Stepwise mutation of an antibody Fv against a DUF1508 domain-containing protein

The target is a DUF1508 domain-containing protein from Actinoplanes, possibly a single domain of it. The binding site spans strand, helix and loop residues, with hydrophobic side chains lying alongside polar and acidic ones. All structures are computed, and the effect of each mutation on binding is estimated in silico rather than measured.

Target sequence: MAERIIGAMRTADGYWRVEVVKEGRGQWFRVWHGATVVHDRAGISTVQRILGDTFDTLQPVEIESGAA

Starting Fv: VH: EVQLQQSGPELVKPGASVKISCKASGYDFTDYPLHWVKQSHGKSLEWVGYTNPYSGSTGYNQKFKSKATLTLDNSSRTAYMELRSLTSEDSAVYYCVRMSFLLFLPSKDYWGQGTTLTVSS VL: DIKMTQSPSSMYASLGERVTITCKASQGIYNWLSWFQQKPGKSPKTLIYRASNLLDGVPSRFSGSGSGQDYSLTISSLEYEDMGIYYCLQVNNFRATFGAGTKLELK

Folding the sequences together gives this model.
């Protein structure tokens, strides 16, 4: 089954973009900086580690066609 | 199985403080923030704040910033809410809640059983 | 913080009736909204996540819809077990806002 992007978020400073990816019964995060995927198939603890202090600033945004 | 077990009911006098606990099990404690919610009169739900066990950060509803203090003990997988300078307006049922991260995962929110606080006046 | 305005605050409805409850957000929330049911003496129970997705085990007579700022919960044919209080919830930057609740009573 093809993957679907079911949600998207950005940090308030706009530096990080995080997508919620669903494929079959699996779900994970994809972390972007600009056009670069920094981590794929990430769990929430990995997202927290990468985003650091900006994690609590995540807010929903419209789903975009990514550079990937 | 995810469970949030709260401390038992409290009957306290005005002016006192109380500390309510919420022990988590069945998941990695650092993966999800824990939220606290006040329910007054069996209906009115108000968000008190959250704690994030991963970073130790907290956020408060401004209404509760001078009333509540949220803390964690990661070693015991327990969150705490201390309410101070109690008045009859603080009488309510208080819940700890593990909410879905940004409401996008197909998982339910997990609610503690609630802790009834009665401030006698 | 985002304000959630829920209506009605209470209502009476007959068995088999179609019931609609609404929530309006003070800004767009990109479908990041849940609906809950709370029965007397019980903790709240999630019915719908991400505006329109039913949790497993929730009867199909429940549905959610909406986008932007405006969201609705519909019960297509009310049943006796549907009595209780219904709430919407949004979370943004880990800050949560509930609707004021709708008490649903059978006539």

Numbering is sequential along each chain and follows no antibody scheme. Initially, heavy-chain CDR-H1 and CDR-H2 meet target I44, Q48, R49 and D56, while the light chain covers target I6 and the stretch from F55 to E62. Each mutant is compared with the parent sequence, the best design up to that point.

The first mutant combines heavy-chain Y54Q in CDR-H2 with light-chain W32V in CDR-L1. The tyrosine rests against target Q48 and R49, and the tryptophan against target P60. Predicted binding is essentially unchanged, and the parent sequence stays. The glutamine gives up R49 but hydrogen-bonds to Q48, and the valine still reaches P60, so smaller residues appear tolerable in this combination.

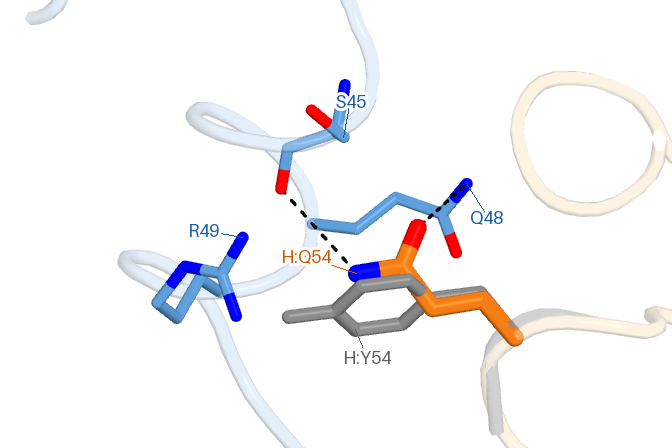
Heavy-chain Y54Q beside target S45, Q48 and R49, with the old side chain in gray, the new one in orange and target residues in blue. In every panel, a dashed line is a polar contact in that particular model; some don't hold up in repeat predictions, and the text doesn't count them.

Heavy-chain S57K replaces a CDR-H2 serine that hydrogen-bonds to target D56, and heavy-chain L102F replaces a CDR-H3 leucine with no persistent contact. Together they are predicted to boost binding, and this mutant becomes the parent sequence. The lysine forms a salt bridge with D56 and a hydrogen bond to the target D53 backbone, while the phenylalanine lies against target M9, F55 and L58. A cation beside an acid and a ring on a hydrophobic patch could each help, despite some contacts lost elsewhere.

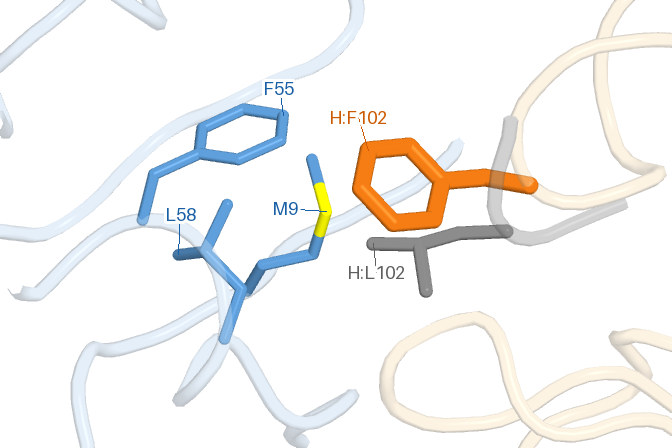
Heavy-chain L102F with target M9, F55 and L58.

Next, heavy-chain Y54S removes the ring at target Q48 and R49, and heavy-chain P106I replaces a CDR-H3 proline touching target Q27. The model predicts diminished binding, so neither is kept. The serine hydrogen-bonds to Q48, but the isoleucine finds no lasting partner. Reduced packing may be responsible, although the two mutations cannot be separated.

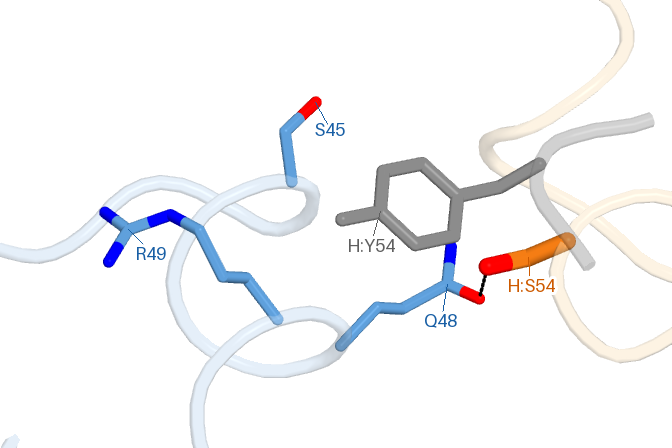
Heavy-chain Y54S with target S45, Q48 and R49.

Heavy-chain K57S reverts the lysine engaging target D53 and D56. It comes with light-chain N92S in CDR-L3, where the asparagine only grazes target L58, Q59 and P60. This pair is predicted to diminish binding and is dropped. Light-chain S92 remains peripheral, while heavy-chain S57 offers just a hydrogen bond to D56, making the reduced engagement of the aspartates a plausible cause.

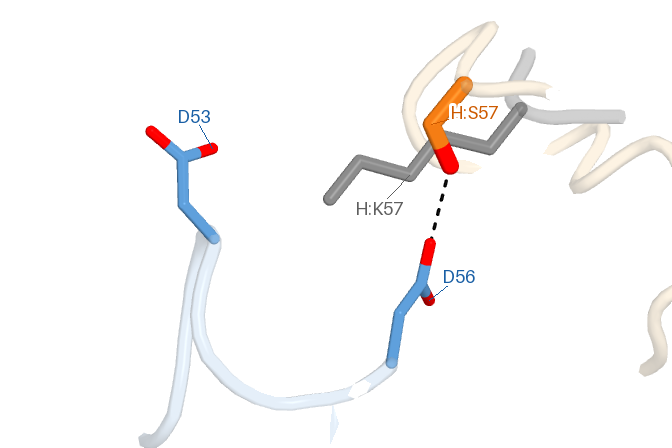
Heavy-chain K57S with target D53 and D56.

The same lysine and asparagine are then exchanged for aromatic residues, through heavy-chain K57F and light-chain N92F. Binding is predicted to diminish, and the parent sequence stands. The new rings lie against target D56 and P60, respectively, while light-chain Y30 loses target V61. Phenylalanine supplies neither charge nor a side-chain hydrogen bond, which probably makes it a poor partner for aspartate.

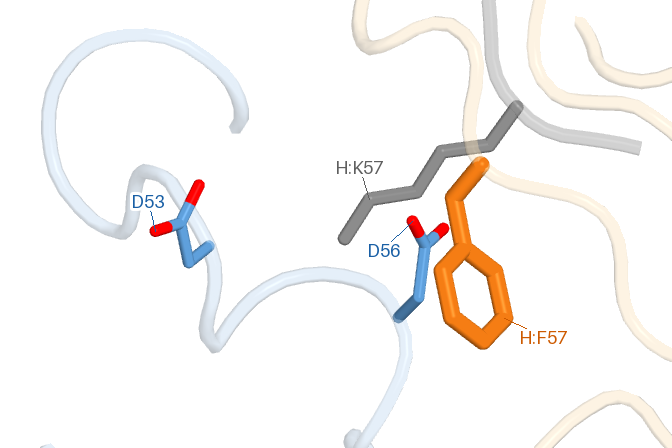
Heavy-chain K57F with target D53 and D56.

Within CDR-L3, light-chain N93T alters a residue touching target T57, and light-chain F94Y adds a hydroxyl to the ring against target F55 and D56. The prediction is for diminished binding, and both are discarded. The threonine hydrogen-bonds to the target L58 backbone, and the tyrosine to D56. However, light-chain Y30 loses target P60 and light-chain W32 loses target M9, suggesting that the new bonds come at the expense of nearby packing.

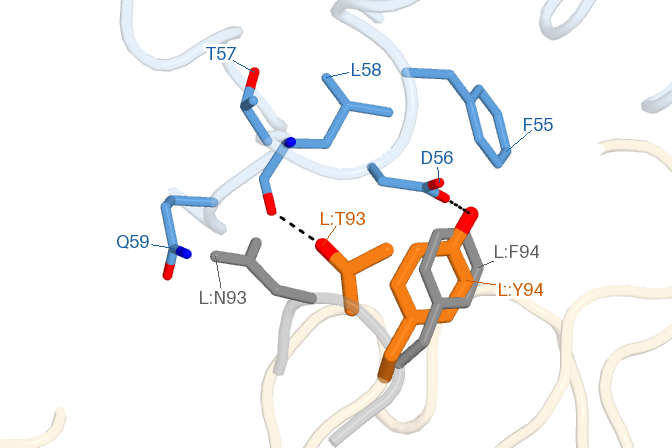
Light-chain N93T and F94Y with target F55, D56, T57, L58 and Q59.

Light-chain F94Y, at target F55 and D56, is also paired with light-chain N92F, at the loosely contacting asparagine. This mutant too is predicted to diminish binding and is set aside. Light-chain F92 reaches target P60, but Y94 retains only D56, and light-chain Y30 leaves target P60 and V61. As in the previous mutant, disturbed light-chain packing is a likely contributor.

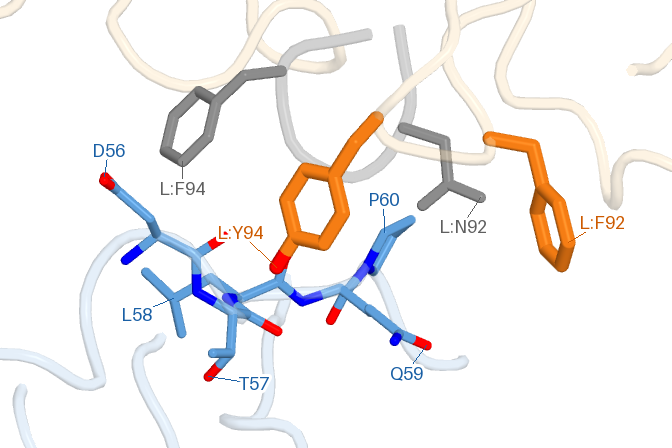
Light-chain F94Y and N92F with target D56, T57, L58, Q59 and P60, with the old binder superposed on the new pose.

Heavy-chain K57N changes the lysine at target D53 and D56, while light-chain R50K changes a CDR-L2 arginine that touches target I6 and sits near the like charge of target R4. No appreciable change in binding is predicted, and the parent sequence is retained. The asparagine hydrogen-bonds to D56, and the new lysine to the I6 backbone. The salt bridge therefore seems dispensable here, either because asparagine is an adequate substitute or because R50K compensates.

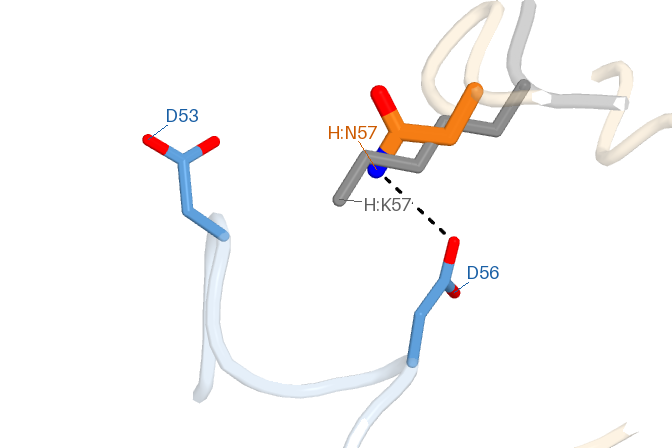
Heavy-chain K57N with target D53 and D56.

In CDR-H3, heavy-chain L105I replaces a leucine that brushes target V20 and Q27, and heavy-chain P106H replaces the proline against Q27. Predicted binding holds level, so neither is adopted. The isoleucine hardly reaches Q27 and the histidine makes no stable contact, implying that direct contacts from these positions matter little.

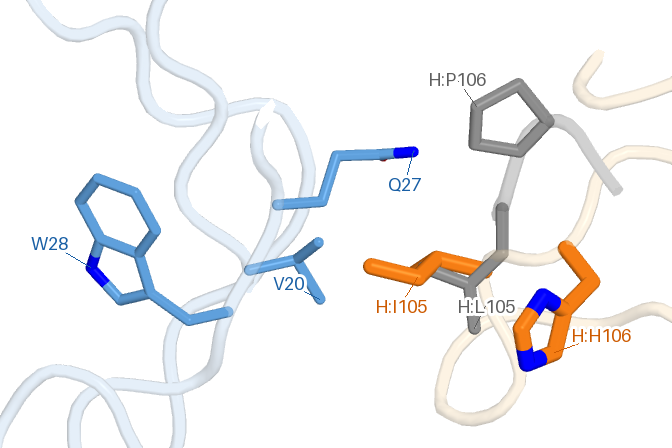
Heavy-chain L105I and P106H with target V20, Q27 and W28.

Light-chain Y30P removes the CDR-L1 ring lying along target P60, V61 and E62, and light-chain F94K removes the ring at target F55 and D56. The combination is predicted to diminish binding and is rejected. The proline makes no lasting contact, and the lysine touches only D56, without a salt bridge. Lost aromatic packing is the simplest explanation.

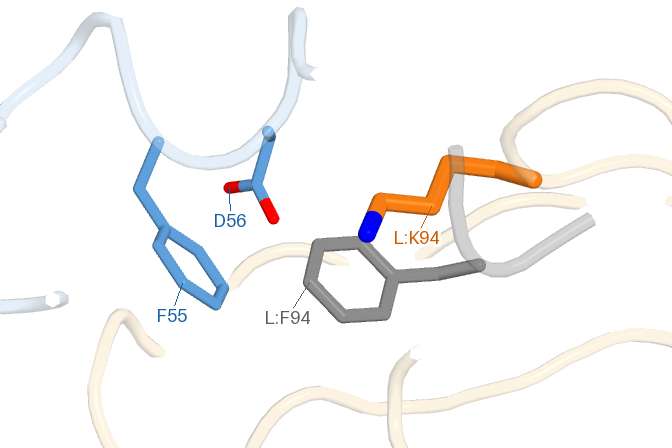
Light-chain F94K with target F55 and D56.

Heavy-chain L103P and L105Q replace CDR-H3 leucines, the first without a regular partner and the second skimming target V20 and Q27. They are predicted to boost binding greatly, and both enter the parent sequence. Their own contacts do not explain this, since the proline has none that persist and the glutamine scarcely meets Q27. Elsewhere in the heavy chain, F102 gains target I44, F104 trades target M9 for I6, and K57 settles against target D53. The proline may restrain the loop in a favorable shape, and the glutamine may suit an exposed position, but neither is tested alone.

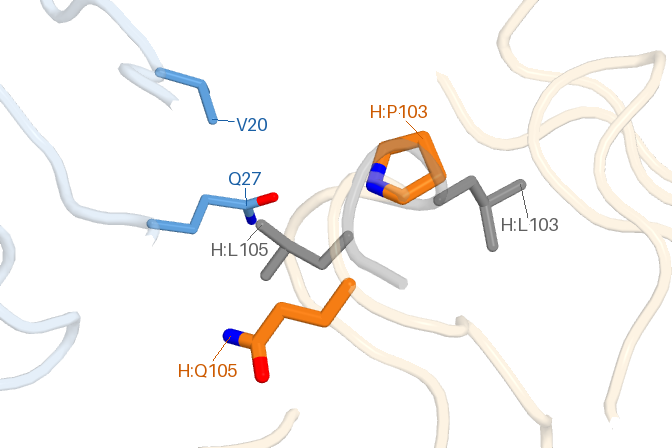
Heavy-chain L105Q and L103P with target V20 and Q27.

Heavy-chain F102E puts an acid in place of the ring that now contacts target M9, F29, I44, F55 and L58. It is accompanied by heavy-chain Q105M, at the fringe of target Q27. Binding is predicted to diminish sharply, leaving the parent sequence in place. The methionine stays marginal, whereas the glutamate loses the whole patch, probably because a carboxylate is costly to bury among hydrophobic residues.

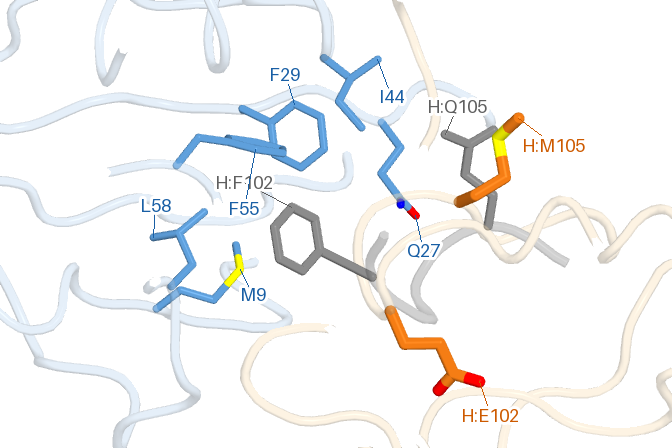
Heavy-chain F102E and Q105M with target M9, Q27, F29, I44, F55 and L58.

Heavy-chain F102L restores leucine at that patch. Alongside it, heavy-chain F104Y modifies a residue that covers target I6, G7 and V20 and hydrogen-bonds through its backbone to target Q27. The predicted result is greatly diminished binding, and neither is kept. The tyrosine preserves its predecessor's contacts, while the leucine misses F55, and heavy-chain N52 loses its hydrogen bond to target D56. Leucine may underfill the patch, though the added hydroxyl could also be unfavorable.

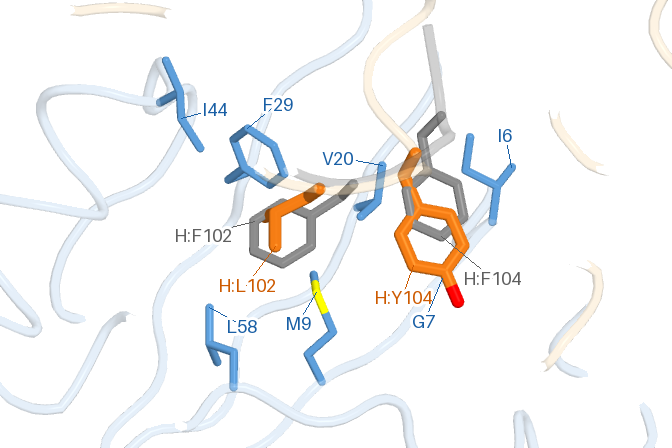
Heavy-chain F102L and F104Y with target I6, G7, M9, V20, F29, I44 and L58.

Heavy-chain K57Y replaces the lysine, which now forms its salt bridge with target D53 and also touches D56. Light-chain Y30G removes the side chain against target P60 and V61. This mutant is predicted to diminish binding severely and is not carried forward. The model cannot place it reliably on the target, so its contacts are unknown. Disrupting separate parts of the interface at once may account for the loss.

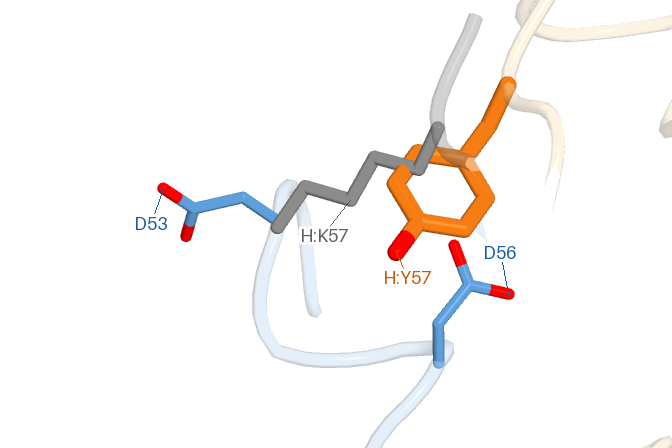
Heavy-chain K57Y with target D53 and D56.

Heavy-chain F104I and light-chain Y30V substitute branched aliphatic residues for the rings at target I6, G7 and V20 and at target P60 and V61, respectively. Predicted binding diminishes, and the parent sequence is unchanged. The isoleucine loses I6 and the backbone bond to target Q27, while the valine keeps P60 but exchanges V61 for E62. Hydrophobicity alone seems insufficient, and the reach of a ring may matter at either position or both.

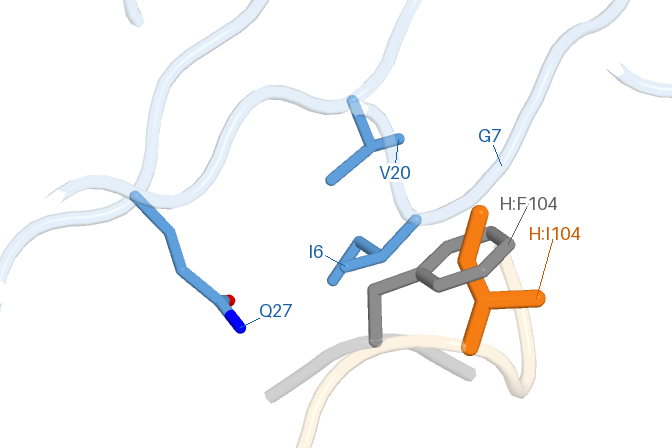
Heavy-chain F104I with target I6, G7, V20 and Q27.

The best design overall carries heavy-chain S57K, L102F, L103P and L105Q with the original light chain. Its interface is modelled with confidence, and it is predicted to bind far better than the starting Fv.

Final Fv: VH: EVQLQQSGPELVKPGASVKISCKASGYDFTDYPLHWVKQSHGKSLEWVGYTNPYSGKTGYNQKFKSKATLTLDNSSRTAYMELRSLTSEDSAVYYCVRMSFFPFQPSKDYWGQGTTLTVSS VL: DIKMTQSPSSMYASLGERVTITCKASQGIYNWLSWFQQKPGKSPKTLIYRASNLLDGVPSRFSGSGSGQDYSLTISSLEYEDMGIYYCLQVNNFRATFGAGTKLELK

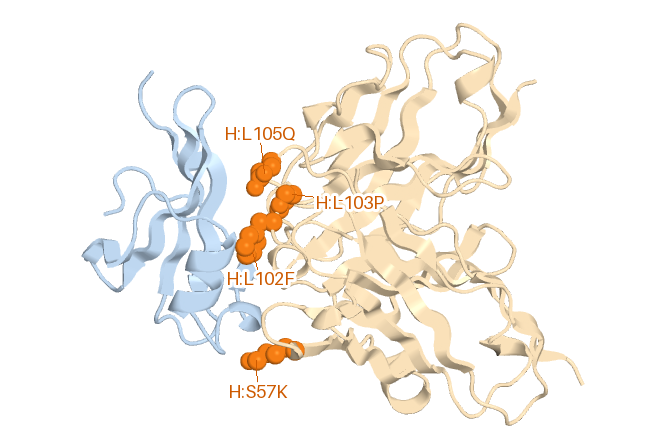
The final complex, with the target in pale blue, the binder in pale orange and side chains that differ from the start as orange spheres.

For this target, the predictions favor aromatic side chains on the hydrophobic surfaces: heavy-chain F102 on target M9, F29, I44, F55 and L58, heavy-chain F104 on target I6, G7 and V20, light-chain Y30 on target P60 and V61, and light-chain F94 on target F55 and D56. Target D53 and D56 appear best served by lysine at heavy-chain 57, with asparagine a possible alternative, while heavy-chain Y50 and N52 supply further hydrogen bonds to target D56 and, for N52, Q48. Heavy-chain P103 and Q105 are favored together, apparently for their effect on the loop. Although all the evidence comes from paired mutations, the predictions argue against an acid or leucine at heavy-chain 102, a ring at heavy-chain 57, tyrosine or lysine at light-chain 94, and smaller residues at heavy-chain 104 or light-chain 30.